# Mutating a nanobody against a Leptospira PF13031 family protein

The target, a PF13031 family protein from Leptospira (possibly one domain of it): MSEPNYYVSAIRKNQSRARIEHLKVSAISNSIDYGTFWTRESVRNFIKQGFVFYTVYKDSTRTWRKGAHIKLYGDDFLTTDRDSTSKDNLENLPEE

The starting nanobody, numbered sequentially along the chain: QLQLQESGPGLVKPSETLSLTCTVSGGPVLIENYLSGWIRQPPGKGLEWIGHIDYYEATAYNPSLENRVTISVDTSKNQFSLKLSSVTAADTAVYYCARVNLQSDSPDGFDVRGQGTLVTVSS

Structure prediction before any mutation:
């Protein structure tokens, strides 16, 4: 698998639509805690250009761990699930 | 108004390093929630993002070019630069510096770009 360019640590959803609208993104050399929110479309466009995004999560020791490769399903939906459906599937990320 | 202007040699010999500078006017070279970076368009092909630098000066490079690309910034001159090492004829393209607004959906995938500069790799 390609090495990541970016980590994603959190999401923001539209409450009325349950759709991811923003993702908290850090370049891999930056502190994950200081990531900035990108629009969904910015992330989608960069994936289409070949940039590699991975989820990250805090484990029980409060240490950041690399999660899963974020891909596009149907040229639109953001997913880490190999059995992807026609919806976004980053459900392990906290909402901020 | 924010403007970006590319500068650098238009002819580079094979195996040498392509070096370009982008001068930013009308605003700071690094702004929160924006990326500054380089795109190119080889003859008859689509646009390709080379890489970007963020507000914290962290870089990300297209994996297809990663081992050959360096992007850097000089905030005192309000400039950022591209170095692409070990060039071949395949690197002949129009090179653009560009800005991406991470908090806005741009139809083109970038917010503002320079006029572009043709760089030819030839003996």
């Amino acid at each position: 698998m390609s090495e990541p360019n970016y980590y994603v640590s959190a999401i923001r959803k539209n409450q009325s639509r349950a759709r991811i609208e923003h993702l908290k993104v850090s370049a891999i050399s930056n502190s994950i805690d200081y990531g900035t929110f990108w629009t969904r479309e910015s992330v989608r466009n960069f994936i289409k250009q070949g940039f590699v995004f991975y989820t990250v999560y805090k484990d029980s020791t409060r240490t950041w761990r690399k999660g899963a490769h974020i891909k596009l399903y149907g040229d639109d939906f953001l997913t880490t699930d190999r059995d992807s459906t026609s919806k976004d599937n980053l459900e392990n990320l906290p909402e901020e | 108004q924010l403007q970006l202007q590319e500068s650098g040699p238009g002819l580079v010999k094979p195996s040498e390093t392509l070096s370009l500078t982008c001068t930013v006017s009308g605003g700071p070279v690094l702004i929160e929630n924006y990326l500054s970076g380089w795109i190119r368009q080889p003859p008859g092909k689509g646009l390709e993002w080379i890489g970007h630098i963020d507000y914290y000066e962290a870089t990300a490079y297209n994996p297809s070019l990663e081992n050959r690309v360096t992007i850097s910034v000089d905030t005192s001159k309000n400039q950022f630069s591209l170095k692409l090492s070990s060039v071949t004829a395949a690197d002949t393209a129009v090179y653009y510096c560009a800005r991406v607004n991470l908090q806005s959906d741009s139809p083109d995938g970038f917010d503002v770009r320079g006029q572009g500069t043709l760089v030819t790799v030839s003996s």

All structures and binding effects described here were computed, not measured.

## Glycine in place of Glu57, lysine in place of Ser104

The nanobody's Glu57, in CDR2, had no lasting contact, while Ser104 in CDR3 grazed target Thr39 and Ser42. Together the mutations were predicted to boost binding, and this candidate became the baseline. Neither new residue gained a contact, and light losses appeared elsewhere, at target Phe46 and Ser42, so the contacts did not explain the gain.

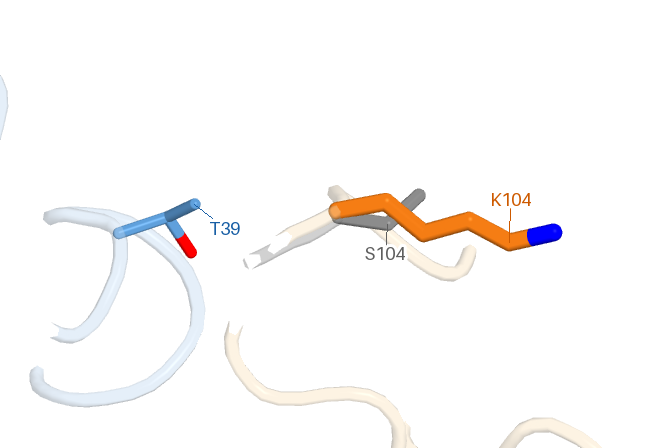
Lysine (orange) in place of the nanobody's Ser104 (gray), with target Thr39 in blue. The close-ups each come from a single predicted structure, whose polar contacts are dashed; only those that persist from model to model count as bonds in the text.

## Arginine in place of Asn101

Asn101 in CDR3 only brushed target Ser42. With arginine there, the candidate was expected to be a weaker binder and was dropped. The longer side chain found no new partner, while binder Gln103 traded its hydrogen bond to target Phe37 for one to target His22, hinting at an unfavorable loop shift.

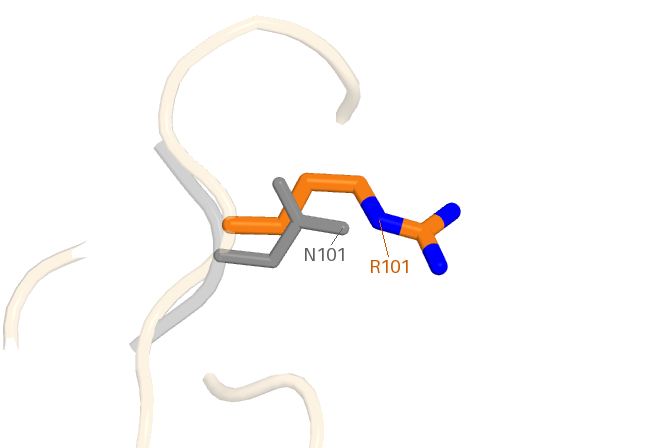
Arginine in place of the nanobody's Asn101, with no target residue near enough to draw.

## Serine in place of Ala58, valine in place of Asp105

Ala58 in CDR2 skimmed target Ala27, Ser29 and Asn30; Asp105 in CDR3 hydrogen-bonded to target Thr39 and lay against Glu41. By the model, this candidate was far less likely to bind. Serine gained hydrogen bonds to target Ser29 and Asn30, but valine kept only the Glu41 contact. Losing the Thr39 bond may have outweighed those gains, though neither mutation was tested alone.

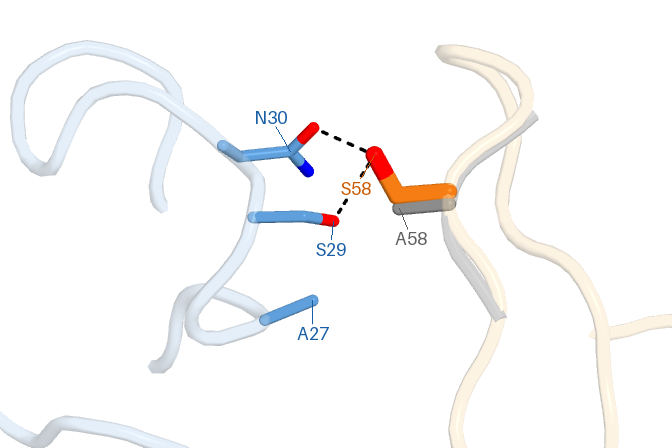
Serine in place of the nanobody's Ala58, beside target Ala27, Ser29 and Asn30.

## Phenylalanine in place of Val100, asparagine in place of Ser106

In CDR3, Val100 just reached target Phe46, and Ser106 just reached target Asn45. The pair was predicted to be harmless but no help, so the baseline stood. Neither new side chain held a contact. Gains elsewhere, including binder Leu102 against target Phe46, may have offset binder His52 losing hold of target Tyr6.

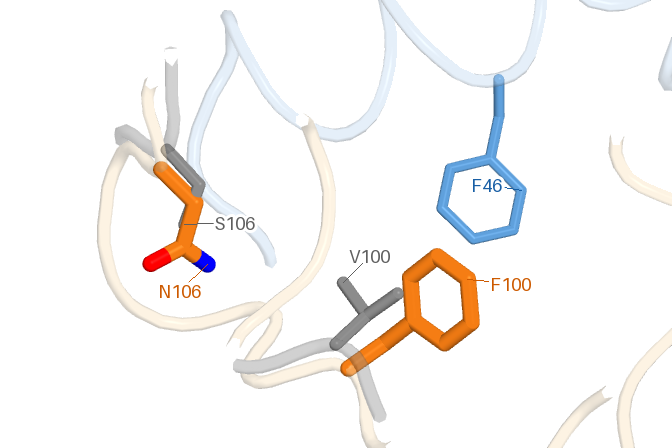
Phenylalanine and asparagine in place of the nanobody's Val100 and Ser106, with target Phe46.

## Aspartate in place of Leu35, leucine in place of Asp105

Leu35 in CDR1 rested on target Trp38 and Phe46, and binder Asp105 bonded to target Thr39. These mutations were predicted to destabilize the complex severely, and no reliable binding arrangement emerged. Burying a carboxylate against aromatic rings is costly, and a leucine side chain cannot hydrogen-bond, so either could have been responsible.

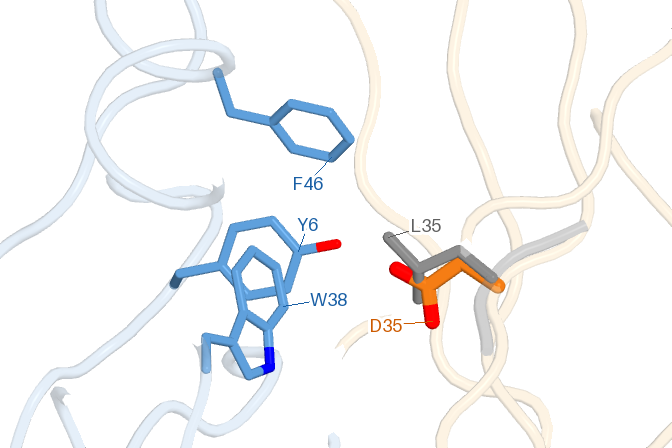
Aspartate in place of the nanobody's Leu35, overlaid on the baseline pose with target Tyr6, Trp38 and Phe46.

## Lysine in place of Ala60, glutamate in place of Lys104

Ala60 in CDR2 sat against target Tyr6, while binder Lys104 lightly touched target Thr39 and Ser42. A much weaker binder was expected from this pair, and its position on the target was uncertain. Lysine may have been too large for the space beside Tyr6, although the charge reversal in CDR3 could also have mattered.

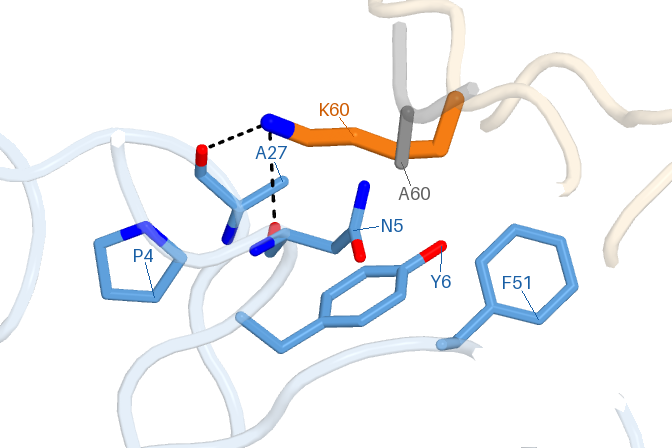
Lysine in place of the nanobody's Ala60, among target Pro4, Asn5, Tyr6, Ala27 and Phe51.

## Tyrosine in place of Asn101, phenylalanine in place of Leu102

Binder Asn101 hardly met target Ser42, but its neighbor Leu102 leaned on target Trp38 and shared a main-chain hydrogen bond with Thr39. The mutations were predicted to diminish binding sharply. The candidate could not be placed with confidence; perhaps the added bulk kept CDR3 from approaching the target's backbone.

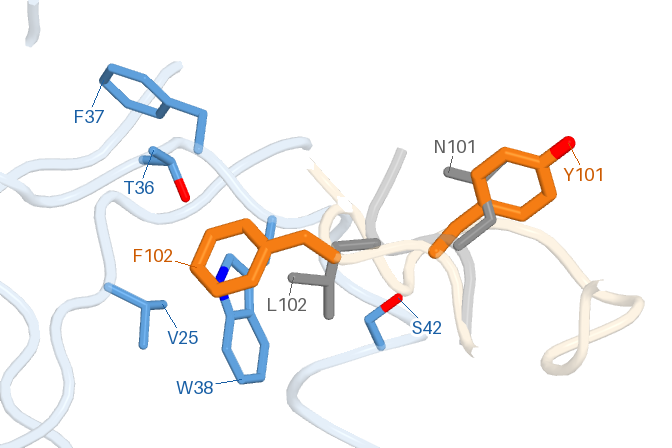
Tyrosine and phenylalanine in place of the nanobody's Asn101 and Leu102, overlaid on the baseline pose with target Val25, Thr36, Phe37, Trp38 and Ser42.

## Proline in place of Leu102

This candidate changed only Leu102, the CDR3 residue engaging target Trp38 and Thr39. Proline was predicted to stabilize the complex and joined the baseline. It kept both contacts, since its carbonyl can still accept a hydrogen bond, and the backbones of binder Pro102 and Lys104 now bonded to target Ser42. Binder Gln103 lost its bond to target Phe37 but settled against Thr36. The ring probably held the loop in a shape suited to this surface.

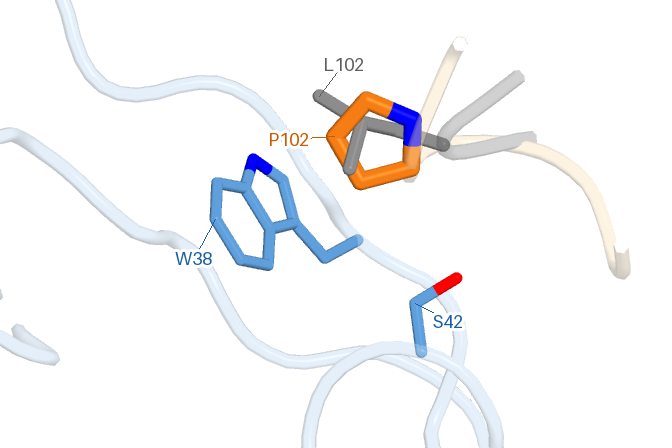
Proline in place of the nanobody's Leu102, with target Trp38 and Ser42.

## Glutamine in place of Pro102

Binder Pro102 lay on target Trp38, its backbone bonded to Thr39 and Ser42. Glutamine was predicted to be very harmful, leaving no dependable pose. As a lone mutation, it showed how sensitive this position was: a flexible, polar side chain presumably offered neither proline's restraint nor a compact nonpolar surface.

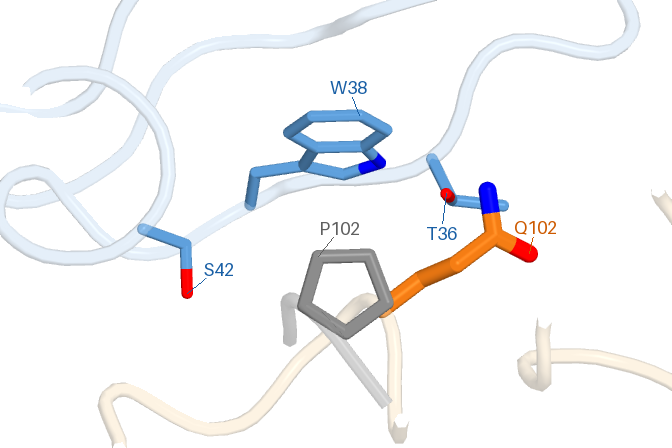
Glutamine in place of the nanobody's Pro102, overlaid on the baseline pose with target Thr36, Trp38 and Ser42.

## Serine in place of Tyr56

Tyr56 in CDR2 rested against target Asn30. The serine candidate was about as likely to bind, by the model, and was not adopted. A hydrogen bond to Asn30 replaced the packing, apparently an even trade at this polar patch.

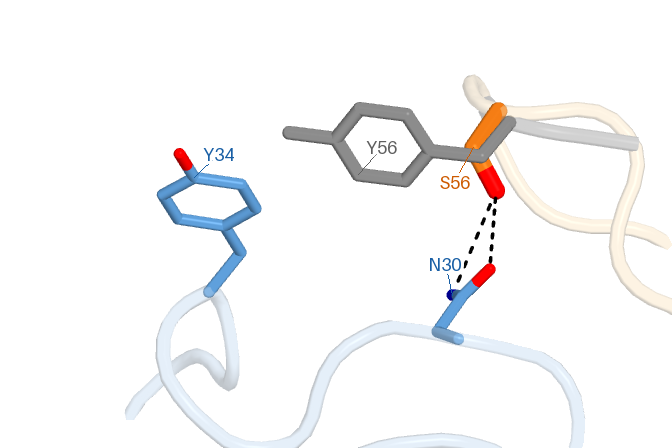
Serine in place of the nanobody's Tyr56, near target Asn30 and Tyr34.

## Threonine in place of Ala58, tyrosine in place of Pro102

Binder Ala58 lay at the fringe of target Ala27, Ser29 and Asn30, while binder Pro102 engaged target Trp38, Thr39 and Ser42. The result was expected to be a far weaker binder, and no convincing complex was found. Tyrosine was the likelier culprit, given the earlier candidate with an aromatic residue there, but threonine could not be cleared.

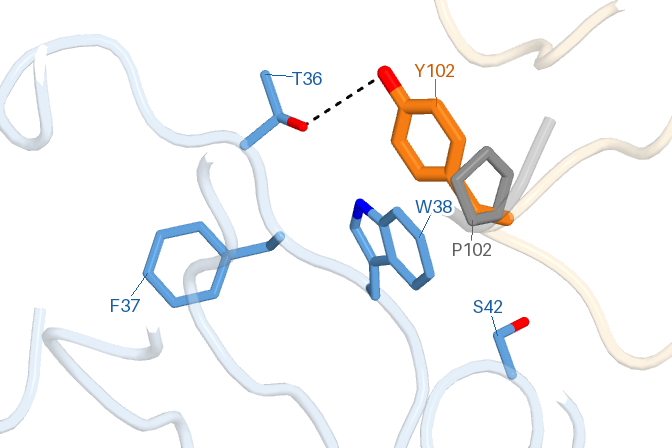
Tyrosine in place of the nanobody's Pro102, with target Thr36, Phe37, Trp38 and Ser42.

## Asparagine in place of Gln103, leucine in place of Lys104

In CDR3, Gln103 contacted target Thr36, and the Lys104 backbone bonded to target Ser42. Predicted binding was essentially unchanged, and the baseline stayed. Asparagine hydrogen-bonded to Thr36, and leucine preserved the Ser42 bond, suggesting that this main-chain interaction did not need lysine's charge.

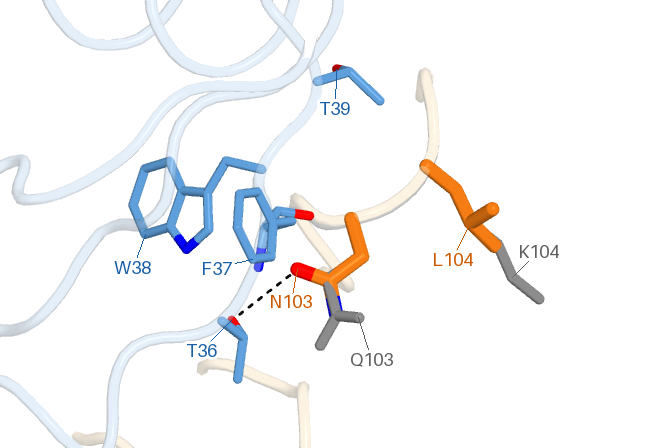
Asparagine and leucine in place of the nanobody's Gln103 and Lys104, along target Thr36, Phe37, Trp38 and Thr39.

## Phenylalanine in place of His52, leucine in place of Val100

His52 in CDR2 hydrogen-bonded to target Tyr6 and lay against both it and Phe46, which binder Val100 scarcely reached. The model made this candidate more likely to bind, and both mutations were carried forward. Phenylalanine gave up Tyr6 but nestled against target Phe46 and Phe51, while the longer leucine also packed against Phe46. Better nonpolar coverage of these rings probably outweighed the lost bond, though the credit could not be divided.

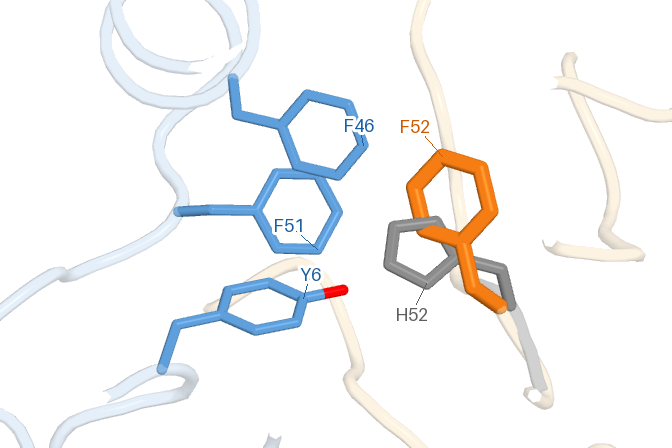
Phenylalanine in place of the nanobody's His52, with target Tyr6, Phe46 and Phe51.

## Leucine in place of Pro102

This mutation restored the original residue where binder Pro102 met target Trp38, Thr39 and Ser42. It was predicted to diminish binding, so proline stayed. Leucine held Trp38 and Thr39, but the backbone bonds from binder positions 102 and 104 to Ser42 vanished, and binder Gln103 left target Thr36 and Phe37. That supported the idea that proline organized the surrounding loop.

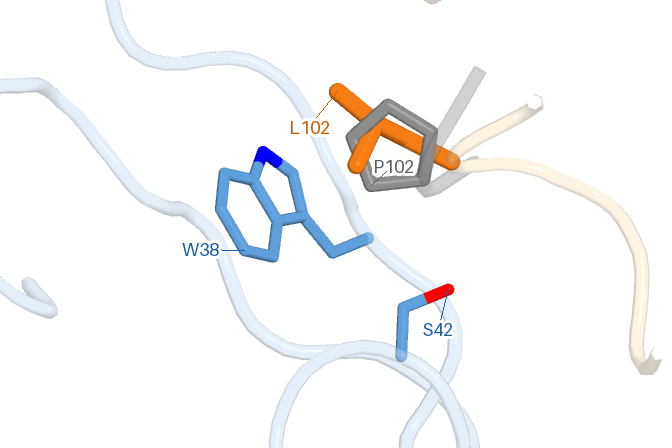
Leucine in place of the nanobody's Pro102, beside target Trp38 and Ser42.

## Tryptophan in place of Phe52, methionine in place of Tyr56

In CDR2, Phe52 contacted target Phe46 and Phe51, and Tyr56 now touched target Tyr34 as well as Asn30. The mutations were predicted to be harmless, without benefit, and were not kept. Both replacements retained their predecessors' partners, and binder Trp49 and Ala60 added packing against target Phe46 and Phe51, respectively. There seemed to be room for a larger ring at position 52.

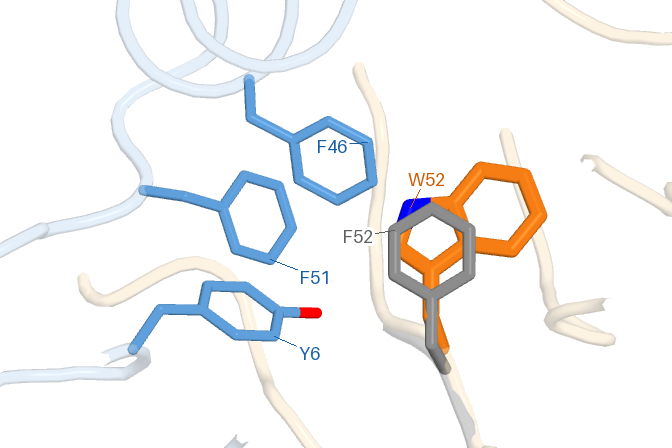
Tryptophan in place of the nanobody's Phe52, with target Tyr6, Phe46 and Phe51.

## Tryptophan in place of both Leu35 and Tyr61

Binder Leu35 bridged target Trp38 and Phe46, and the backbone of Tyr61 in CDR2 bonded to target Asn5. This pair was predicted to destabilize the complex greatly. Binder Trp35 lost Phe46, Trp61 lost the Asn5 bond, and Phe52 came away from target Phe51; a backbone bond from framework Leu47 to target Gln49 also broke. One or both bulky rings may have pried the surfaces apart.

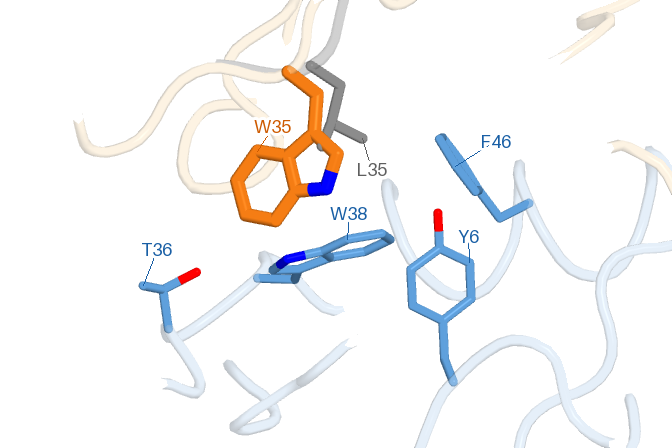
Tryptophan in place of the nanobody's Leu35, among target Tyr6, Thr36, Trp38 and Phe46.

## Tyrosine in place of Phe52, arginine in place of Tyr61

Binder Phe52 sat against target Phe46 and Phe51, while binder Tyr61 held target Asn5 through its backbone. The mutations were predicted to be harmful, and the baseline was retained. Arginine kept the Asn5 bond, but tyrosine lost Phe51, and binder Gln103 slipped off target Thr36. The added hydroxyl may have suited the nonpolar patch poorly, though arginine could have contributed.

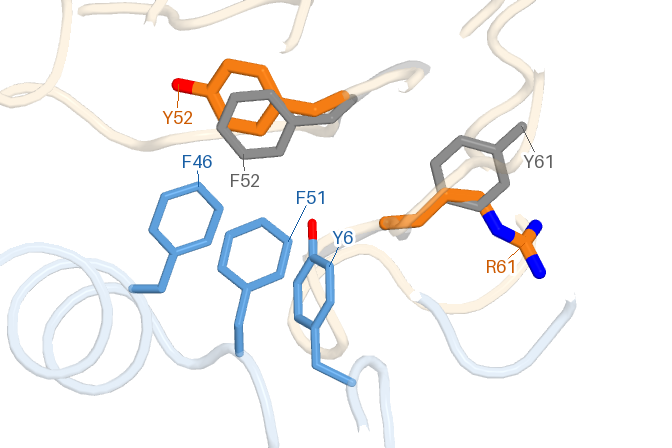
Tyrosine and arginine in place of the nanobody's Phe52 and Tyr61, with target Tyr6, Phe46 and Phe51.

## The final design and what the target favored

The best design combined Phe52, Gly57, Leu100, Pro102 and Lys104: QLQLQESGPGLVKPSETLSLTCTVSGGPVLIENYLSGWIRQPPGKGLEWIGFIDYYGATAYNPSLENRVTISVDTSKNQFSLKLSSVTAADTAVYYCARLNPQKDSPDGFDVRGQGTLVTVSS

It was expected to be a much stronger binder than the starting nanobody, and its interface was modelled with confidence.

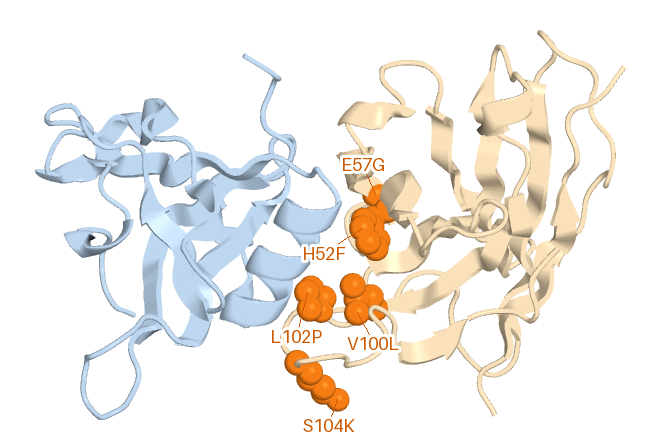
The final complex, with the target pale blue, the nanobody pale orange and the mutated side chains as orange spheres.

The predictions favored well-fitted nonpolar side chains over target Trp38, Phe46 and Phe51: leucine at binder positions 35 and 100, and phenylalanine at 52, where tryptophan was also tolerated. In CDR3 they favored proline at 102, the only gain isolated by single mutations, with backbone bonds to target Thr39 and Ser42. Binder Asp105 was probably worth keeping for its bond to Thr39, as was the small Ala60 against target Tyr6. Framework Trp49 and Asn62 met target Gln49 and Phe51, and binder Asp54 bonded to target Asn30, but these were never varied.

Binder positions 56, 103 and 104 accepted some substitutions. The predictions argued against glutamine at 102 and arginine at 101 and, less certainly because the mutations came in pairs, against aromatics at 102, charge or bulk at 35 and 60, tyrosine at 52 and nonpolar residues at 105.